# Mutational analysis of a nanobody against a putative pre-16S rRNA nuclease

The nanobody covered a largely helical surface of the putative pre-16S rRNA nuclease from Amygdalobacter, where glutamates and an arginine flanked a nonpolar patch of alanines and methionine.

Target sequence: MSRVLGIDFGLARIGLALSDPLGMFARGYKTLQNKPNLQAEIMAEIKDVIAKEDVTEIVLGLPKRTDGKASNSEALAREFGAMLEAVCNLPIHFFDERFTTVIAHQILNASAKKRDSHAKRKVVDQVAAEIILQNYLDSRR

Starting nanobody sequence: QVQLVESGGGLVQAGGSLRLSCAASGSIEDFYKVGWYRQAPGKQRELVAAILRSGMIVYADSVKGRFTLSRDNAKNTVYLQMNSLKPEDTAVYYCNVDSGIQYWGQGTQVTVSS

This is the structural model for those sequences.
């Protein structure tokens, strides 16, 4: 039995999602704060999730430009993935996440109250991670 | 297309040193990641060390302090200096370049005897 961890990497926040033990369905899990001096804490938190939830594989979204050109955001996500791979010793699968944050906002606007924009922002990151993870799980079936 | 040719593997006693080389057919300055993976029999392939686009170098915890990754851009070559080798370092070592597409060498065997 193994869970897959989905990650939506951002400069300000990192969204986490987990699969069920059979690797069929994704669900938003947690949002971590991200700052340059928090890297060790972020890696420790992710290692804790991996151990606690029996994670055996990580999928990390790649924020690609819509025109397909290389971007600084993609390079930063790949750096984060390499650090995770070295620290966690788990396979890192990259997944194209173009427009996933836009889709997450559209889903939440259809159901969320306008006044709670701070809580909506946290949920958006988790929904984006959930979308990345679910698309990955669906692509391997 | 990038072609990768590894060399420098072999048999060495524990505590010894080896230097692996990976010659690339094209520039390695503009790739996202260049480095080394290894795979022991019956195990998953694992990251050993990589140079990232930013110039940052990452190492697996199991090799920190013993292995040093470097590159020579004029020769399009990446080097892995392996010191204080242990039997658990025995594996096939693969050069890897990530440009958005993964490129792999054919691998070079490293065997560390006790």
């Amino acid at each position: 039995m193994s869970r897959v961890l989905g990650i939506d990497f951002g400069l300000a926040r990192i969204g986490l999602a987990l699969s069920d033990p059979l690797g069929m369905f994704a669900r938003g899990y947690k949002t971590l704060q991200n700052k340059p001096n928090l890297q060790a804490e972020i890696m420790a938190e992710i290692k804790d999730v991996i151990a606690k939830e029996d994670v055996t594989e990580i999928v990390l979204g790649l924020p690609k430009r819509t025109d397909g050109k290389a971007s600084n955001s993609e390079a930063l996500a790949r750096e984060f993935g390499a650090m995770l791979e070295a620290v966690c010793n788990l396979p890192i699968h990259f997944f194209d996440e173009r427009f996933t944050t836009v889709i997450a906002h559209q889903i939440l606007n259809a159901s969320a109250k306008k006044r709670d924009s701070h809580a909506k922002r946290k949920v958006v990151d988790q929904v984006a991670a959930e979308i990345i993870l679910q698309n990955y799980l669906d692509s391997r079936r | 297309q990038v072609q990768l040719v590894e060399s420098g593997g072999g048999l060495v006693q524990a505590g010894g040193s080896l230097r692996l080389s990976c010659a690339a057919s094209g520039s390695i300055e503009d790739f996202y990641k260049v480095g080394w993976y290894r795979q022991a029999p019956g195990k998953q392939r694992e990251l050993v060390a990589a140079i990232l686009r930013s110039g940052m170098i990452v190492y697996a915890d199991s090799v920190k302090g013993r292995f040093t990754l470097s590159r020579d851009n004029a020769k399009n070559t990446v080097y892995l200096q392996m010191n204080s080798l242990k039997p658990e370092d025995t594996a096939v070592y693969y050069c890897n370049v990530d440009s958005g597409i993964q490129y792999w060498g054919q691998g070079t065997q490293v065997t560390v005897s006790s």

All structures and effects reported here were computed predictions, not measurements. Residues were numbered sequentially along each chain, without an antibody numbering scheme, and belong to the nanobody unless assigned to the target. Each mutant was made from, and compared with, the best design so far, termed the baseline.

## The target helix and its flanks

Y32->T replaced a CDR1 tyrosine that hydrogen-bonded to target E74 and lay against target E74, A75 and R78. Relative to the baseline, the mutation made the predicted interaction much weaker, and it was discarded. No reliable binding pose emerged, suggesting that threonine was too short to cover this stretch of helix.

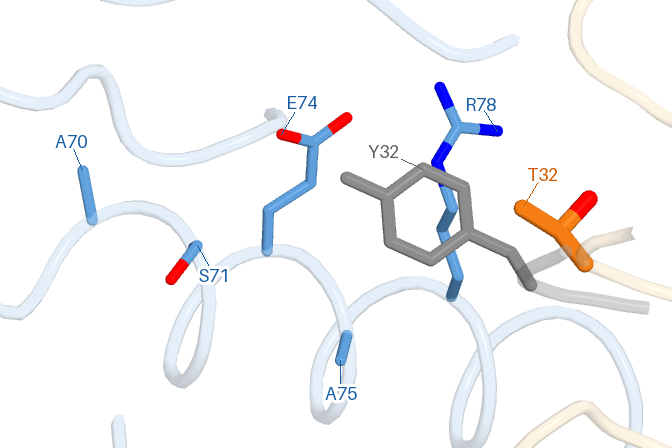
Y32->T near target E74, A75 and R78, with the old side chain gray, the new one orange and target residues blue. Throughout, dashed lines are the polar contacts of just the one model drawn; the text goes by what most predictions agree on, which may be fewer bonds.

M56->Q/D98->L/Q102->R altered a CDR2 methionine resting on target M83, a CDR3 aspartate paired with target R78, and a CDR3 glutamine without a stable contact. The combination was expected to improve binding and became the baseline. In a shifted pose, Q56 kept the contact with target M83 and hydrogen-bonded to target Q39, while L98 met target A82 and F94. R102 formed a salt bridge with target E85 and a hydrogen bond to the backbone of target I92. Framework Y37 and L47 left target E85, and L47 gained a backbone hydrogen bond with target N89. The new nonpolar and polar contacts plausibly outweighed the losses, although no single mutation could be credited.

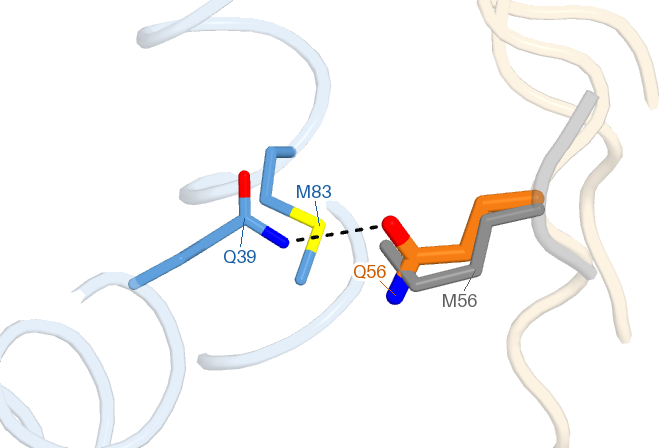
M56->Q beside target Q39 and M83, with the old binder superposed on the new pose.

Y32->G/L52->V removed the ring now lying on target R78 and E79 and shortened a CDR2 leucine touching target A82 and M83. Modelled engagement faded sharply, and the baseline was retained. The mutant could not be placed with confidence, possibly because both mutations took away packing surface.

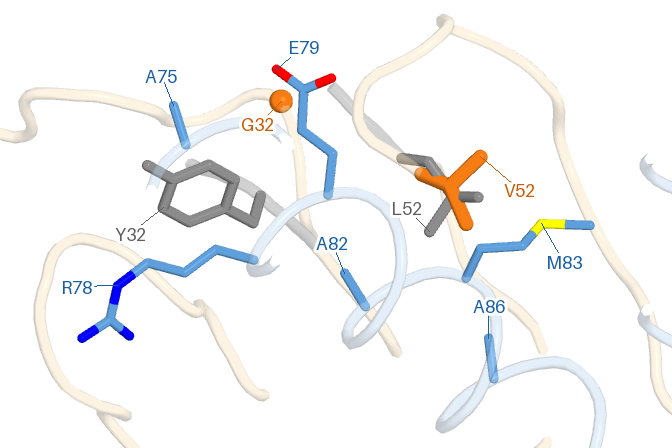
Y32->G/L52->V superposed on the earlier pose, near target R78, E79, A82 and M83.

R102->K exchanged the arginine that linked target E85 to the backbone of target I92. With this mutation, the nanobody was predicted to be a far looser partner, so arginine stayed. Lysine preserved the salt bridge but not the backbone hydrogen bond, suggesting that charge alone could not replace the branched guanidinium group.

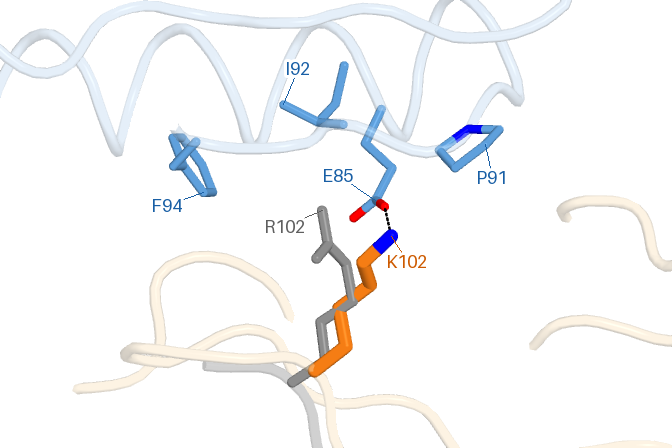
R102->K beside target E85, P91, I92 and F94.

## The loops around target R78 and E85

Y32->M/Q56->L/G100->E changed the tyrosine on target R78 and E79, the glutamine contacting target Q39 and M83, and a CDR3 glycine with a backbone hydrogen bond to target R78. Predicted binding fell far short of the baseline, and the set was dropped. With no dependable pose, the cause was unresolved, although loss of the tyrosine was a plausible contributor.

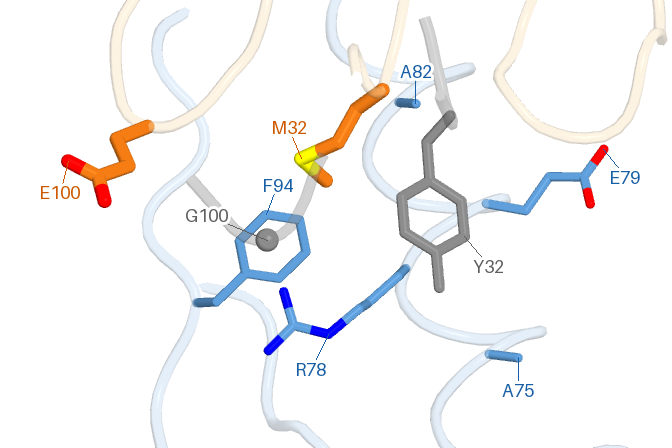
Y32->M/G100->E near target A75, R78 and E79.

G100->E alone replaced that same glycine, bonded through its backbone to target R78. It amounted to a predicted upgrade in binding and was carried forward. E100 only grazed target R78 and the hydrogen bond was gone, so the contacts did not explain the gain. The result did suggest that the preceding loss involved the changes at position 32, position 56 or both.

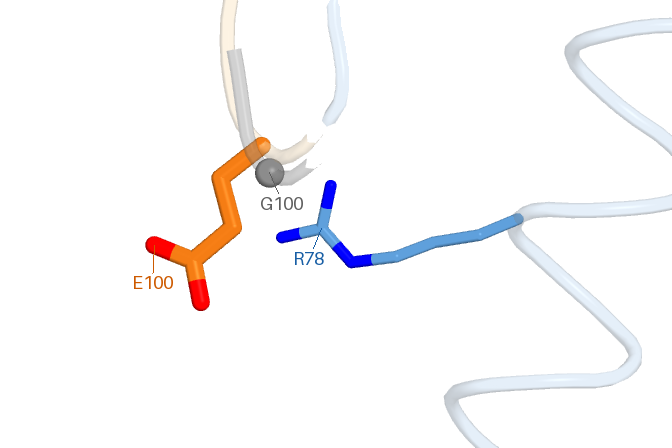
G100->E beside target R78.

Y32->R/R102->Y swapped the tyrosine on target R78 and E79 with the arginine holding target E85 and I92. Compared with the baseline, the computed interaction became much weaker, and neither mutation was kept. No credible pose remained, consistent with the sensitivity each position had already shown alone.

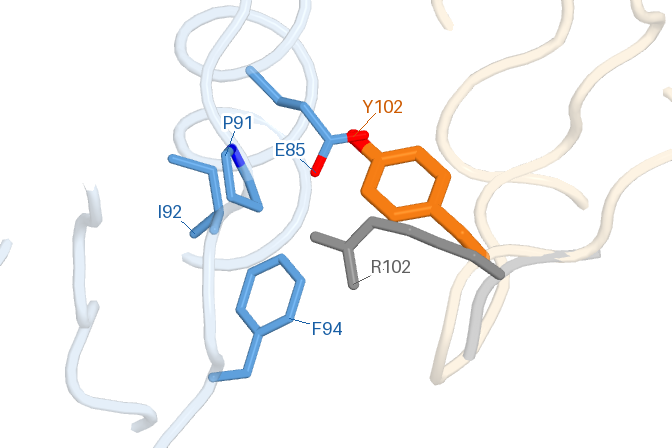
R102->Y superposed on the earlier pose, near target E85 and I92.

K33->R/L98->M/E100->Y altered the CDR1 lysine salt-bridged to target E85, the leucine on target A82 and F94, and the glutamate skirting target R78. The set was expected to weaken binding greatly and was rejected. R33 kept the salt bridge and added a hydrogen bond to the backbone of target A82, M98 retained the leucine's partners, and Y100 leaned on target R78. However, V58 lost contact with target A86. The longer side chains may have disturbed the overall fit despite adding local contacts.

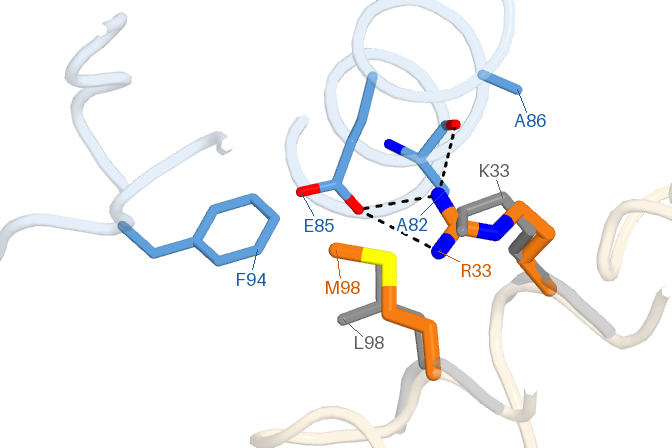
K33->R/L98->M beside target A82, E85, A86 and F94.

Y32->D/R53->N/R102->K replaced the tyrosine on target R78 and E79, a CDR2 arginine brushing target E79, and the arginine bound to target E85 and I92. The modelled nanobody became a much looser partner, leaving the baseline in place. D32 and K102 formed salt bridges with target R78 and E85, respectively, while N53 remained peripheral. S54 gained a hydrogen bond to target E79, Q56 lost its bond to target Q39, and V58 traded target V87 for target M83. The charge pairs apparently could not make up for the missing ring and the lost bond to target I92.

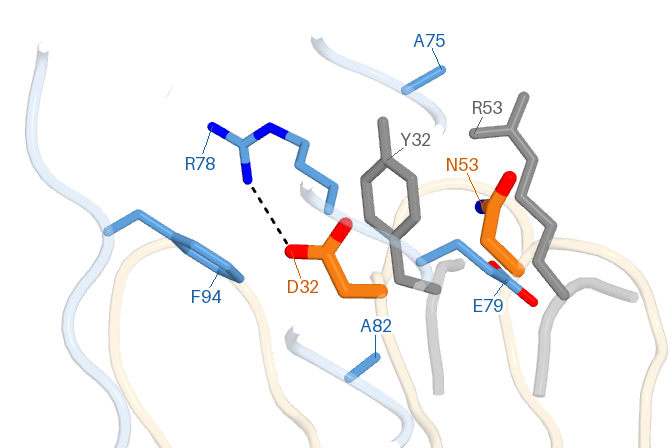
Y32->D/R53->N near target A75, R78 and E79.

## The nonpolar patch and neighboring target E79

L52->I/I101->E changed the leucine on target A82 and M83 and a CDR3 isoleucine with no persistent target contact. The mutant outperformed the baseline in predicted binding, and both mutations were adopted. I52 kept the same partners and E101 remained unengaged, but Y32 now reached target A75 and V58 reached target M83. The binder may have settled more closely on the helix, though the two mutations were not separated.

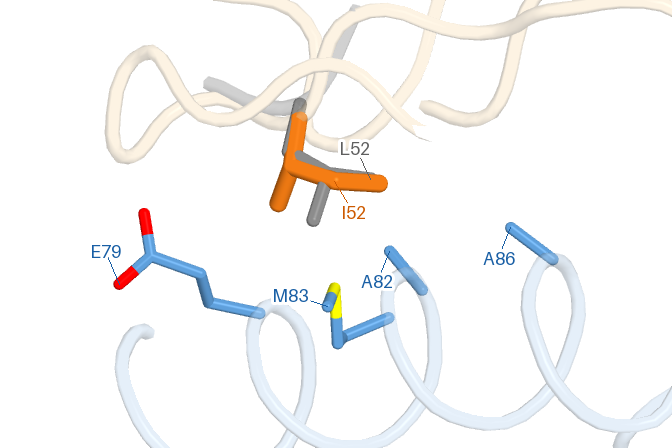
L52->I beside target E79, A82, M83 and A86.

R53->K replaced an arginine that, in this baseline, lay against target E79 and formed a salt bridge with it. The mutation was computed to be roughly neutral for binding and was not adopted. Lysine kept the packing without the salt bridge, implying that this ion pair contributed little.

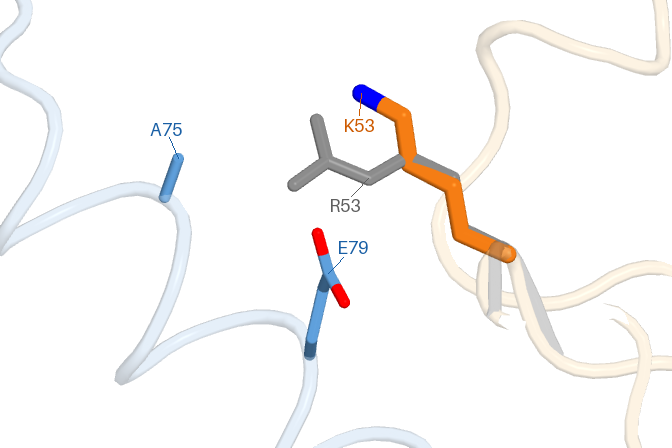
R53->K beside target A75 and E79.

L98->I moved the branch point of the side chain touching target A82 and F94. It made the predicted interaction weaker than that of the baseline, so leucine was retained. Isoleucine reached both target residues, but K33 no longer packed against target E85. Branching nearer the backbone may have perturbed the neighboring side chains.

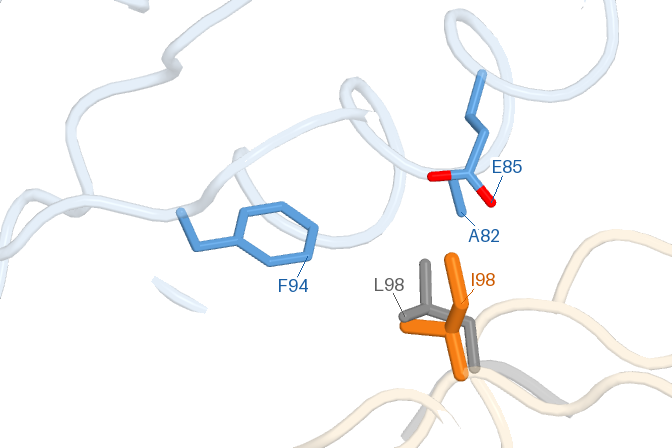
L98->I beside target A82, E85 and F94.

V58->L/R102->K enlarged a CDR2 valine seated on target M83, A86 and V87 and replaced the arginine at target E85 and I92. Binding was expected to weaken greatly, and the pair was discarded. L58 scarcely met the valine's partners, and K102 engaged only target E85. L47 also lost its bond to target N89, and L98 its contact with target F94. Since R102->K had been very costly alone, the share due to leucine was uncertain.

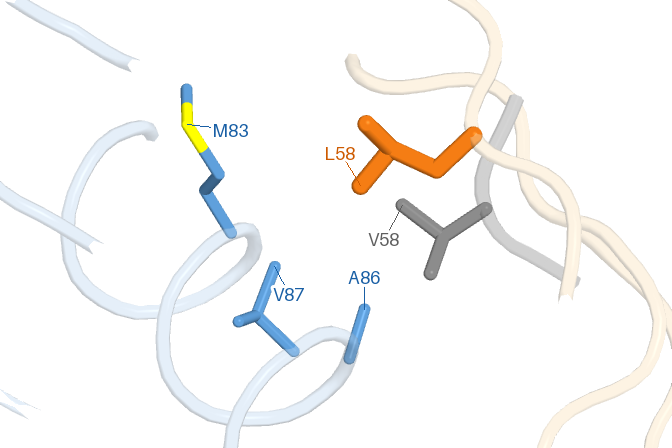
V58->L beside target M83, A86 and V87.

## The polar rim

Y32->R alone replaced the ring spanning target A75, R78 and E79. Predicted engagement dropped steeply, and tyrosine stayed. The mutant had no trustworthy pose. A flexible, charged chain was probably a poor substitute for a flat ring, particularly beside target R78.

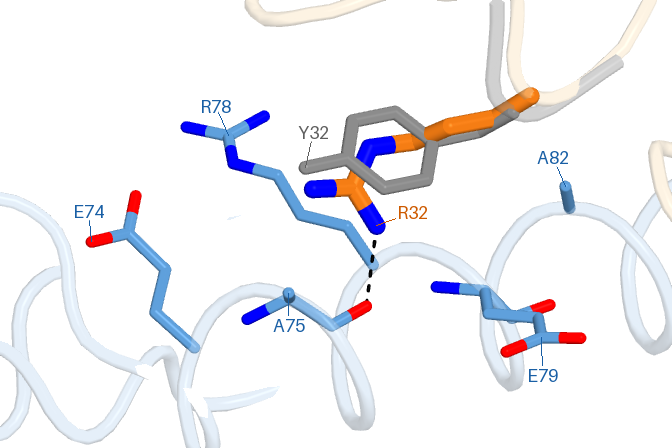
Y32->R near target E74, A75, R78 and E79.

I52->L/Q56->E/S99->G altered the isoleucine on target A82 and M83, the glutamine bonded to target Q39, and a CDR3 serine at the edge of target R78. These mutations yielded a looser predicted partner and were not kept. L52 and E56 preserved the earlier contacts, E56 also touched target M83, and G99 stayed marginal. R53 lost its packing against target E79, and V58 against target M83. This fitted a role for I52 in positioning CDR2, without isolating it.

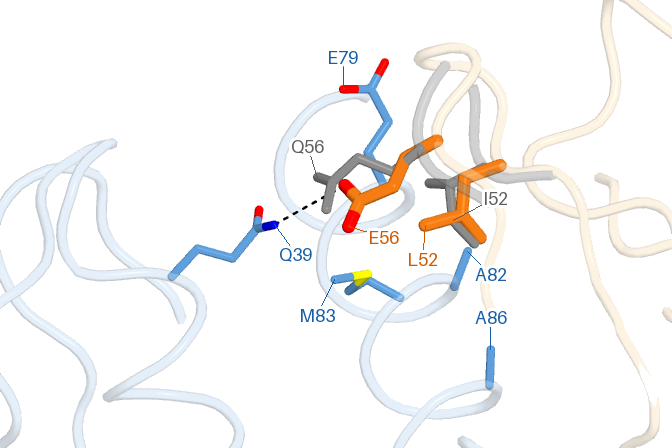
I52->L/Q56->E beside target Q39, E79, A82 and M83.

Q56->D/R102->S shortened the glutamine bonded to target Q39 and the arginine bound to target E85 and I92. Computed binding underperformed the baseline, which was retained. D56 still bonded to target Q39 and touched target M83, whereas S102 made no lasting contact. Loss of the arginine was the likelier cause, although the contacts did not explain why the penalty was smaller than in mutants carrying K102.

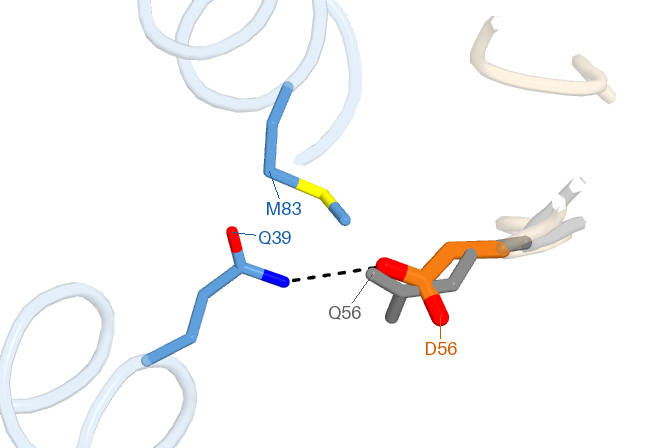
Q56->D beside target Q39 and M83.

Y32->F/A50->G/R53->F changed the tyrosine on target A75, R78 and E79, a CDR2 alanine just reaching target A86, and the arginine paired with target E79. The set represented a large predicted downgrade and was rejected. No pose was secure enough to interpret, so the loss could not be assigned specifically to the missing tyrosine hydroxyl.

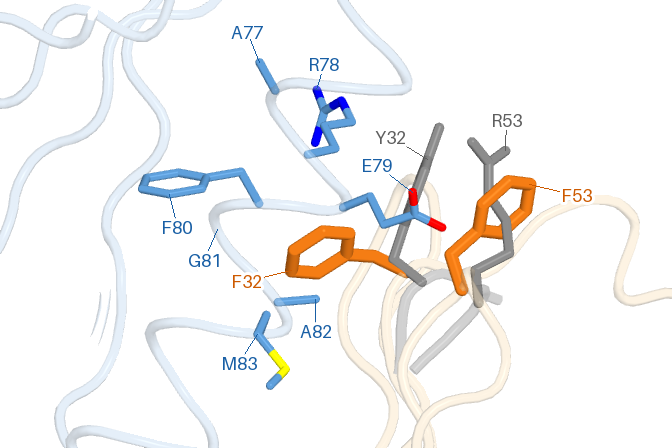
Y32->F/R53->F superposed on the earlier pose, near target R78, E79, A82 and M83.

## The whole interface

The best design carried M56->Q/D98->L/Q102->R, G100->E and L52->I/I101->E. It had a confidently modelled interface and was predicted to bind far better than the starting nanobody.

Final sequence: QVQLVESGGGLVQAGGSLRLSCAASGSIEDFYKVGWYRQAPGKQRELVAAIIRSGQIVYADSVKGRFTLSRDNAKNTVYLQMNSLKPEDTAVYYCNVLSEERYWGQGTQVTVSS

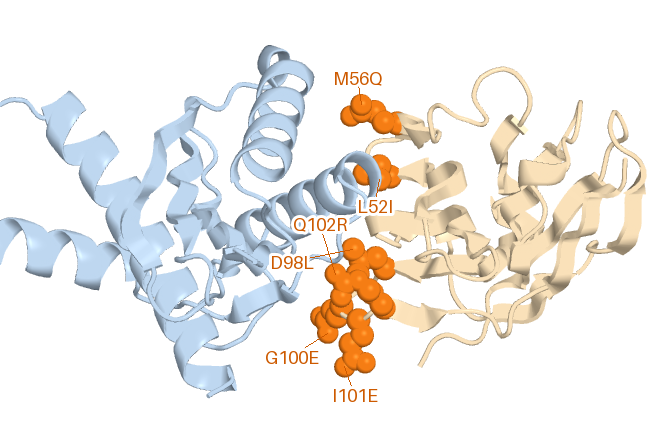
The final complex, with the target pale blue, the binder pale orange and side chains differing from the start as orange spheres.

The predictions favored tyrosine at position 32, across target A75, R78 and E79, and arginine at 102, joining target E85 to the backbone of target I92. Between them, the preferred design placed aliphatic I52, V58 and L98 over target A82, M83, A86, V87 and F94. K33 paired with target E85, Q56 hydrogen-bonded to target Q39, and position 53 accepted arginine or lysine. Glutamate was favored over glycine at 100, despite the nearby like charge of target E74.

The predictions disfavored every mutant that replaced Y32 or R102, and even the conservative mutations R102->K and L98->I were each costly alone. On this surface, side-chain shape and hydrogen-bond geometry appeared to matter more than simply adding contacts or matching charges.